# Editing a minibinder against a Niabella Zn-ribbon protein

The target is a DUF2116 family Zn-ribbon domain-containing protein from Niabella.

Target sequence: MYAENQLNMPTPPSSPKKCLFCHKPVKGRSDKKFCDDYCRNNYNNAQKGNATNLIRNVNNALRKNRQLLSGHLKEGDKNIKIQRSKLQSAGFQFKYSTNQYRTKDGRTYFFCYDFGYLLLENEWVLVVRK

Starting binder sequence: SLSEEQQRVLDRIQELNRERKYDELIRFIRRQARRGIVRILPDRRDYVIIRLGNLYIIVDRRKKRLHIIQN

Structure prediction before any mutation:
């Protein structure tokens, strides 16, 4: 923007403003509206009535995740260990779950419906069924 | 990662979801929002979307489902 009135005096920051999505204070220039891209994307989706698109995408990810987990755990096996990269390359999305279970020793199982996983050391993933 | 208090809130949310007690779940969420432990995002008729620590939680009131998004 070569001629955005470069002769204008810089205006001081206005009063503190809040992220349009999460309502946390936003630091920086007065025209900054969001904390990050996540907040901006979700605000835009909500603003266009696109909560349906967000929820559709989450549902699709959870169904795909379940299909991938169930495909690795054969009937009769209680669990199986696989490499994280194998799930990731197949399109598994670790950030989505339907519930989480934290054990007493601080480990967390993440579930996609009736199948779940536990992150292990050295990029192993333990796949389990409820 | 969640603080101990945030983890207890998550545990209760998941318990109420398992018990399908959605009126109680929404009341509990509103109480935690008044305490500053969760933040309720823009209002939706069929969904309540909240922020709890590093999680976004979608409460589907019509289908009585819970979805969790980790960031």
């Amino acid at each position: 923007m070569y001629a955005e009135n470069q002769l204008n005096m810089p205006t001081p920051p206005s009063s503190p403003k809040k992220c349009l999505f999460c309502h946390k204070p936003v630091k920086g220039r007065s025209d900054k509206k969001f904390c990050d891209d996540y907040c901006r994307n979700n605000y835009n989706n909500a603003q266009k009535g696109n909560a349906t698109n967000l929820i559709r995408n989450v549902n699709n990810a959870l169904r795909k995740n379940r299909q991938l987990l169930s495909g690795h755990l054969k009937e009769g096996d209680k669990n199986i260990k696989i490499q994280r990269s194998k799930l990731q390359s197949a399109g598994f999305q670790f950030k989505y779950s339907t519930n989480q279970y934290r054990t007493k020793d601080g480990r967390t199982y993440f579930f996609c419906y009736d199948f779940g996983y536990l992150l292990l050391e050295n990029e192993w993933v333990l796949v389990v069924r409820k | 990662s969640l603080s101990e208090e945030q983890q207890r809130v998550l545990d209760r949310i998941q318990e109420l979801n398992r018990e399908r007690k959605y009126d109680e779940l929404i009341r509990f969420i509103r109480r935690q929002a008044r305490r500053g432990i969760v933040r309720i995002l823009p209002d939706r008729r069929d969904y309540v979307i909240i922020r709890l620590g590093n999680l976004y939680i979608i409460v589907d009131r019509r289908k009585k489902r819970l979805h969790i998004i980790q960031n």

All structures and outcomes here are computed predictions, not experimental measurements.

## 1. L10F

The first edit, L10F, is predicted to boost binding. In the binder's first helix, the original leucine only grazes target Q100, whereas phenylalanine rests against it. A flat aromatic ring probably offers the glutamine side chain a broader surface to lie on. The binder also shifts, and its Q70 gains a hydrogen bond to target Q100, so part of the benefit may be indirect. L10F is carried forward.

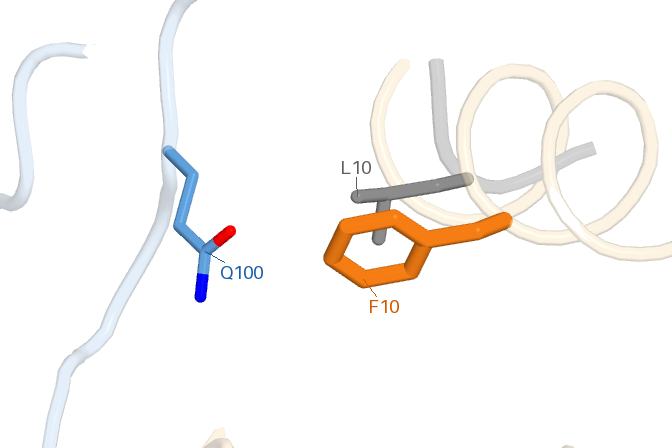
L10F beside target Q100, with the old side chain in gray, the new one in orange and the target in blue. In every panel, a dashed line is a polar contact in that particular model; the text goes by what most predictions agree on, which may be fewer bonds.

## 2. H67V/I69Q

Together, H67V/I69Q are predicted to diminish binding relative to the best design so far. Both sit in the binder's third strand. V67 preserves the histidine's contacts with target V58 and L62 but cannot make its hydrogen bond to N59. Q69 still meets target V58 and Y96 but loses K95.

The pose moves, and a new hydrogen bond from binder R65 to target Y113 does not make up the difference. Either edit could be responsible, and neither is kept.

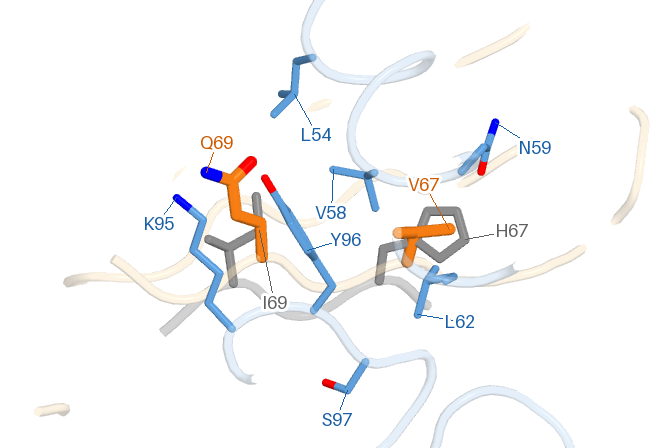
H67V/I69Q with target L54, V58, N59, L62, K95, Y96 and S97.

## 3. I68L

I68L is predicted to be tolerated, with no real change in binding. This third-strand residue pairs its backbone with that of target S97, and leucine retains the hydrogen bond. Its packing extends from target N99 to include S97, T98 and Q100.

As the binder resettles, its P42 and Y56 reach target F21 and Y38 respectively, while its I58 leaves target L54. The wider footprint brings no net benefit, so I68 stays.

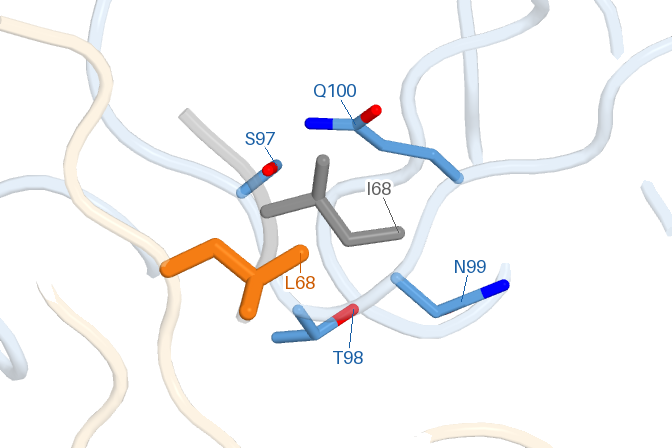
I68L alongside target S97, T98, N99 and Q100.

## 4. L41K

Predicted binding is essentially unchanged by L41K. Position 41 lies in a binder loop, and neither leucine nor lysine makes a lasting contact with the target. That probably explains why exchanging a hydrophobic side chain for a charged one matters so little. The edit is not carried forward.

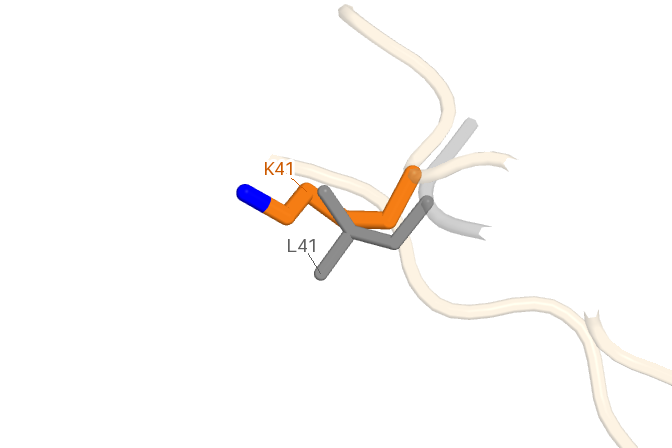
L41K, with no target residue near enough to be shown.

## 5. Y56L/R65Q

The pair Y56L/R65Q is predicted to be advantageous. In the best design so far, Y56 on the binder's second strand has no consistent partner, while its leucine replacement lies against target L54, a natural match of aliphatic side chains. On the third strand, Q65 touches target Y113 just as arginine did, but without the positive charge.

The gain could come from the new contact, the removal of a bulky ring or the change in charge, and this design cannot separate them. Both edits join L10F.

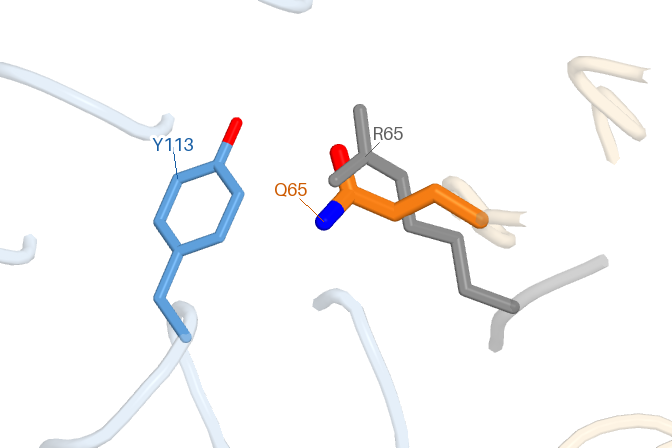
The R65Q edit next to target Y113.

## 6. I49W/Q70W

With I49W/Q70W, binding is predicted to diminish sharply. In the binder's first strand, I49 only brushes target A51 and L54, while W49 presses against L54 and I55. In the third strand, W70 keeps the backbone hydrogen bond with target K95 but gives up the glutamine's bond to Q100.

The binder shifts, and its I58 loses target L54. The large indole rings may be hard to accommodate without disturbing their neighbors, though the blame cannot be assigned to either alone. Both edits are dropped.

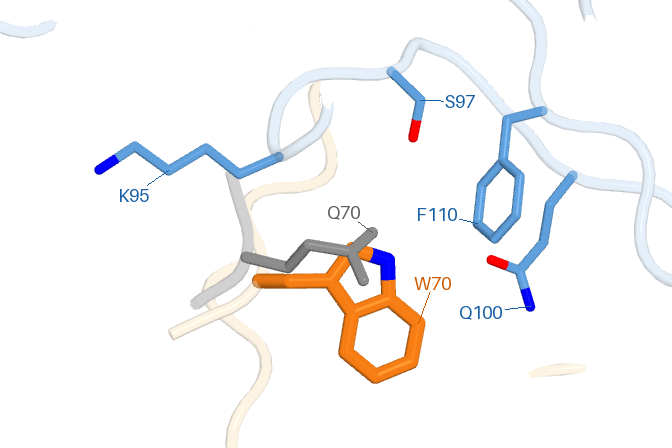
The Q70W edit among target K95, S97, Q100 and F110.

## 7. L56A

L56A is predicted to be tolerated, leaving the design about level with the best so far. Alanine is too short to maintain the leucine's contact with target L54, so that contact appears dispensable. This suggests that the gain in design 5 owes more to removing the tyrosine, or to R65Q, than to anything leucine adds. The binder keeps L56.

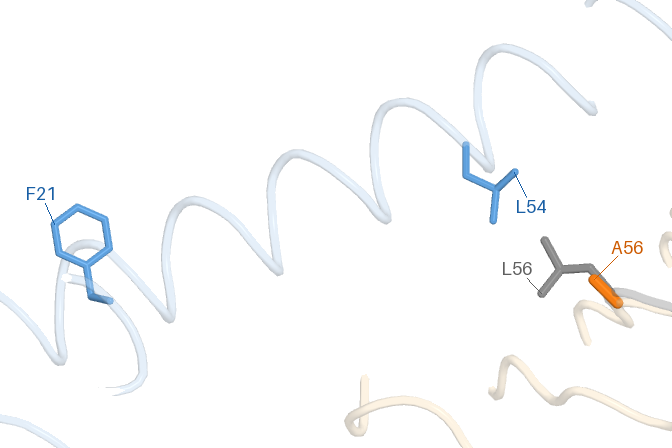
L56A with target F21 and L54.

## 8. R44V

The loop edit R44V is predicted to be neutral. Arginine and valine both sit against target A51, whose methyl group can be met by any short stretch of hydrocarbon. Neither the length nor the charge of arginine seems necessary here, but valine offers no advantage, and R44 remains.

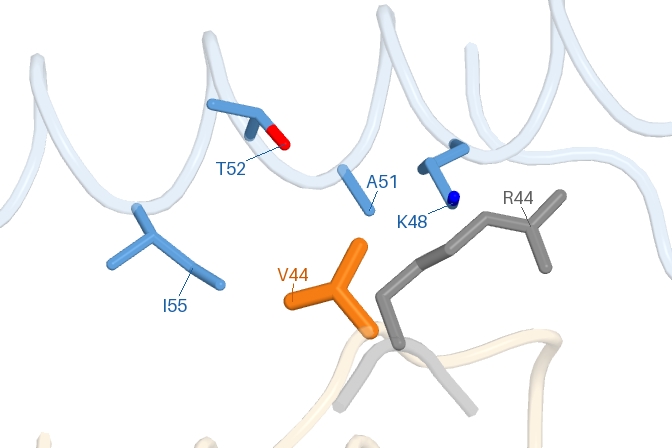
R44V near target K48, A51, T52 and I55, with the old binder superimposed on the new pose.

## 9. I58L

For I58L, the prediction is little or no change in binding. From the binder's second strand, either isomer nestles against target L54, I55 and V58, a hydrophobic patch on a helix. Binder R44 also picks up target I55, without evident benefit. The patch seems indifferent to where this side chain branches. I58 is retained.

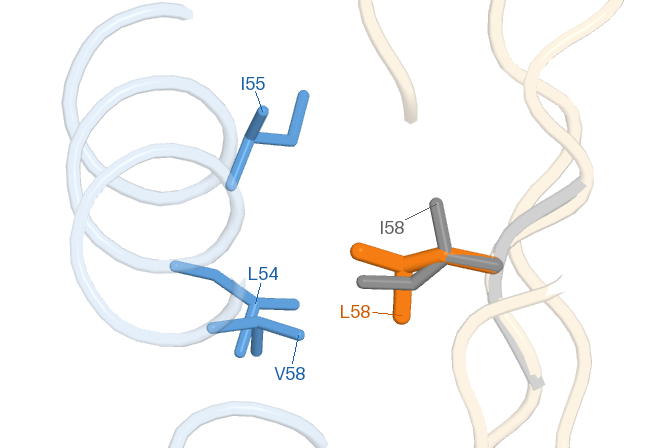
I58L against target L54, I55 and V58, with the old binder overlaid on the new pose.

## 10. I69Y

I69Y is predicted to be severely damaging. The third-strand isoleucine contacts target V58, K95 and Y96, bridging a helix and a strand. Tyrosine keeps K95 and Y96 but trades V58 for target Y38. A plausible reading is that a compact aliphatic group fills this junction, while the longer ring with its polar hydroxyl fits poorly. The edit is discarded.

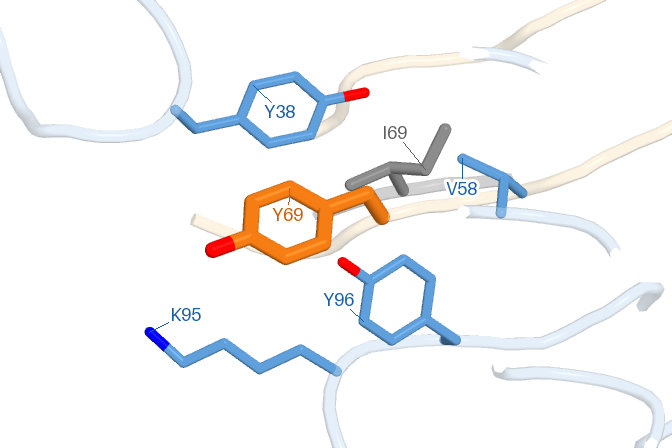
I69Y with target Y38, V58, K95 and Y96.

## 11. F10W

Enlarging the ring with F10W is predicted to diminish binding. Phenylalanine lies firmly against target Q100, but tryptophan makes only glancing contact, and new packing of binder I68 against target S97 and Q100 does not compensate. Since both the smaller leucine and the larger tryptophan engage Q100 poorly, fit seems to matter more than bulk. F10 stays.

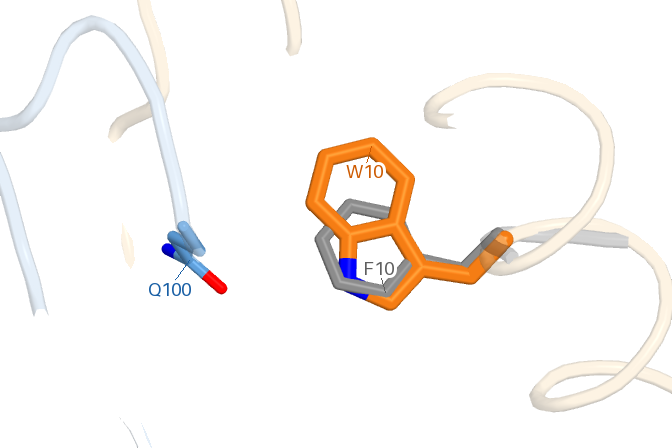
F10W beside target Q100, with the old binder placed on the new pose.

## 12. Y47N/I68D

The combination Y47N/I68D is predicted to be highly damaging. Beforehand, first-strand Y47 leans on target I55, while I68 touches target N99 and pairs its backbone with S97. The edited binder cannot be placed reliably on the target, so its contacts are unknown.

Losing hydrophobic surface at both sites and pushing a carboxylate into the strand pairing are reasonable suspects, but their shares cannot be told apart. Neither edit is kept.

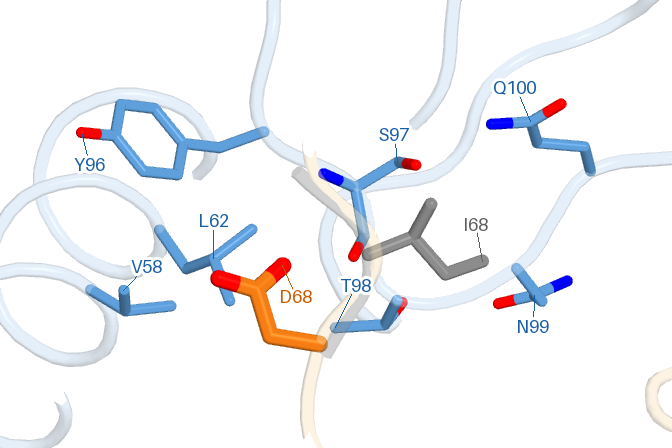
I68D with target V58, L62 and Y96 through Q100, with the variant superimposed on the earlier design's pose.

## 13. Q14N

Shortening a first-helix side chain with Q14N is predicted to boost binding. Asparagine keeps the glutamine's contact with target Q100 and its hydrogen bond to that residue's backbone, and it also meets target N99.

The pose adjusts, bringing in more of the helix. Binder N17 now hydrogen bonds to the backbone of target T98, and binder R18 lies along target N99 and bonds to the backbone of Q100. In exchange, binder Q65 leaves target Y113 and binder Q70 loses its bond to target Q100. The shorter amide probably lets the helix settle closer to the target strand. Q14N is carried forward.

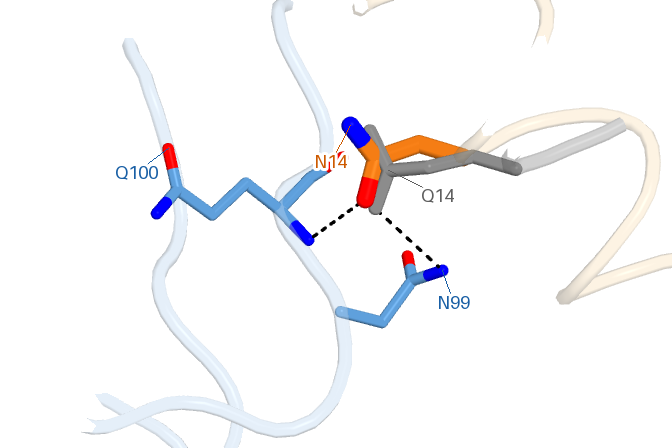
Q14N with target N99 and Q100.

## 14. N14I

N14I is predicted to diminish binding greatly. Isoleucine has no side-chain group that can bond to the backbone of target Q100, and it hardly reaches N99 or Q100. Binder N17 and R18 also lose their hydrogen bonds to the target backbone, and R18 parts from target N99. The asparagine thus appears to support a wider polar network, which a nonpolar, β-branched residue cannot sustain. N14 is retained.

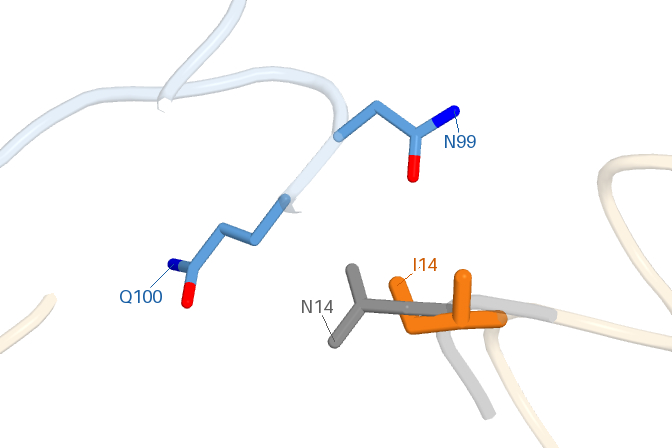
N14I facing target N99 and Q100.

## 15. N14L

At the same position, N14L is predicted to be damaging, though less so than N14I. Leucine stays in touch with target Q100 but loses N99 and the hydrogen bond to the Q100 backbone. The binder shifts and its N17 lets go of target T98, while its R18 contacts survive.

Leucine suits a helix better than isoleucine does, which may soften the loss. Both results suggest that the amide matters, and N14 stays.

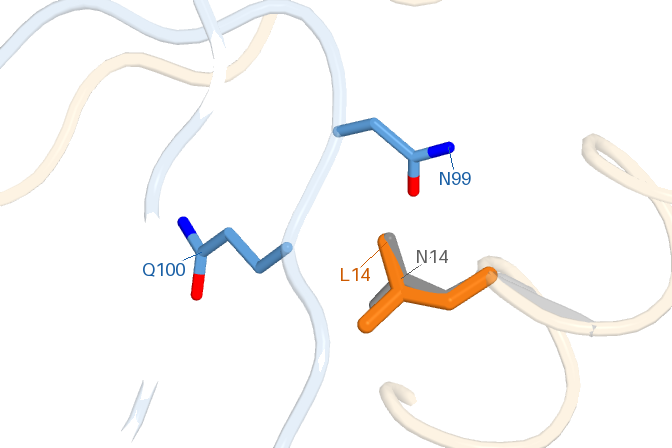
N14L near target N99 and Q100, with the old binder overlaid on the new pose.

## 16. N17L

One helical turn along, N17L is predicted to be very damaging. The asparagine's hydrogen bond to the backbone of target T98 disappears, and leucine merely skims T98 and N99. Binder N14 and R18 both lose target N99, and R18 no longer bonds to the Q100 backbone.

Binder Q70 regains its hydrogen bond to target Q100, but that does not rescue the design. This stretch of target backbone seems to need a polar partner, and the edit is dropped.

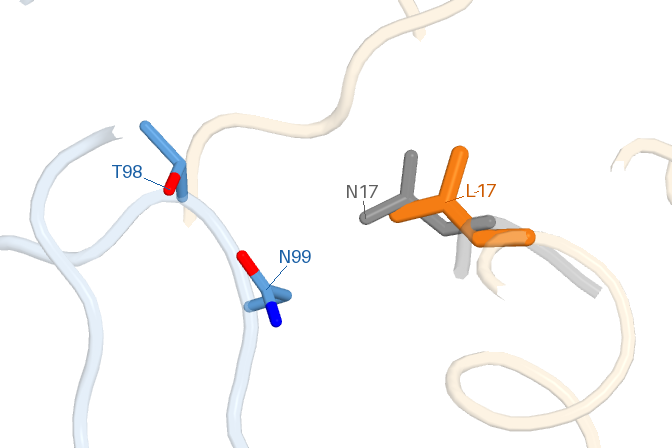
N17L beside target T98 and N99.

## 17. D11P

D11P is predicted to diminish binding steeply. The aspartate in the binder's first helix forms a salt bridge with target R102, whereas proline finds no stable partner. The pose changes, separating binder Q7 from target R102, binder N14 from target N99, and binder R18 from the backbone of target Q100. The bond from binder Q70 to target Q100 returns.

Proline removes the charge and also lacks the backbone NH that a helix relies on, so helix distortion may matter as much as the missing salt bridge. D11 is kept.

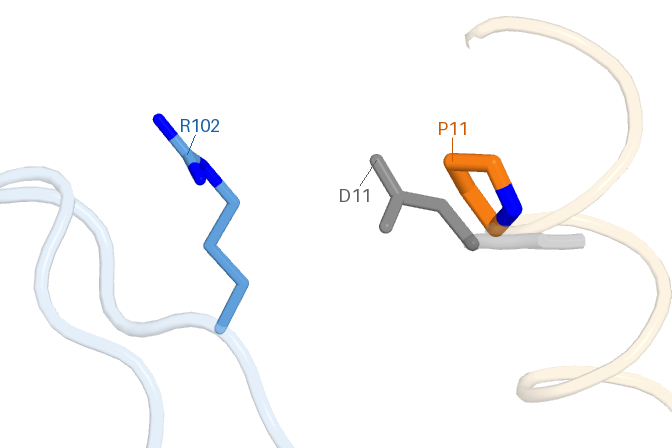
D11P with target R102.

## 18. I68Q

The third-strand edit I68Q is predicted to be strongly damaging. Backbone pairing with target S97 persists, and glutamine adds packing against S97 and a hydrogen bond to target Q100. However, the isoleucine's packing against N99 and Q100 is gone. In the shifted pose, binder Q7 loses target R102, and binder N14 loses both target N99 and its bond to the Q100 backbone.

Given that leucine is tolerated here in an earlier design, a hydrophobic side chain probably helps seat the binder's strand and helix together on the target. I68Q is not adopted.

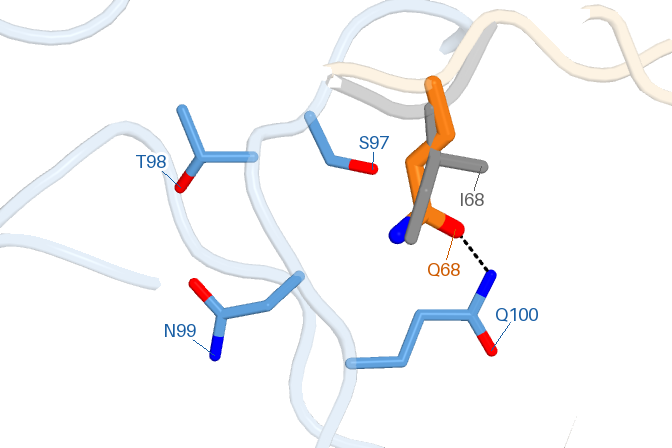
I68Q with target S97, T98, N99 and Q100, with the old binder superimposed on the new pose.

## The final design

The best design overall carries L10F/Q14N/Y56L/R65Q. It is predicted to bind far better than the starting binder, and its interface is modelled with confidence.

Final binder sequence: SLSEEQQRVFDRINELNRERKYDELIRFIRRQARRGIVRILPDRRDYVIIRLGNLLIIVDRRKKQLHIIQN

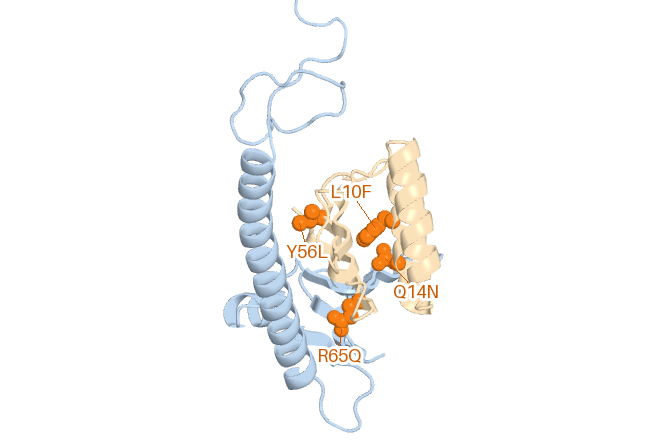
The whole final complex, with the target in pale blue, the binder in pale orange and the side chains that differ from the start as orange spheres.

## What this target wants from a binder

The predictions favor a binder that grips the target's K95 to R102 stretch with both a strand and a helix. On the binder's strand, I68 and Q70 pair their backbones with target S97 and K95. Position 68 does best with isoleucine or leucine, and position 69 with a compact isoleucine. Nearby, binder Y47, I58 and H67 cover the hydrophobic helix face formed by target L54, I55, V58 and L62, with leucine equally acceptable at 58.

On the binder's helix, the predictions favor phenylalanine at 10 against target Q100, aspartate at 11 opposite target R102, and short amides at 14 and 17 that join R18 in hydrogen bonding to the target backbone. Binder positions 41 and 44 look more forgiving, and 56 accepts leucine or alanine.

The predictions argue against aliphatic residues at 14 or 17, proline at 11, tryptophan at 10, tyrosine at 69 and a polar side chain at 68. H67V/I69Q, I49W/Q70W and Y47N/I68D are disfavored as pairs. A new contact is not expected to pay off if it pulls the binder's helix away from its partners on the target strand.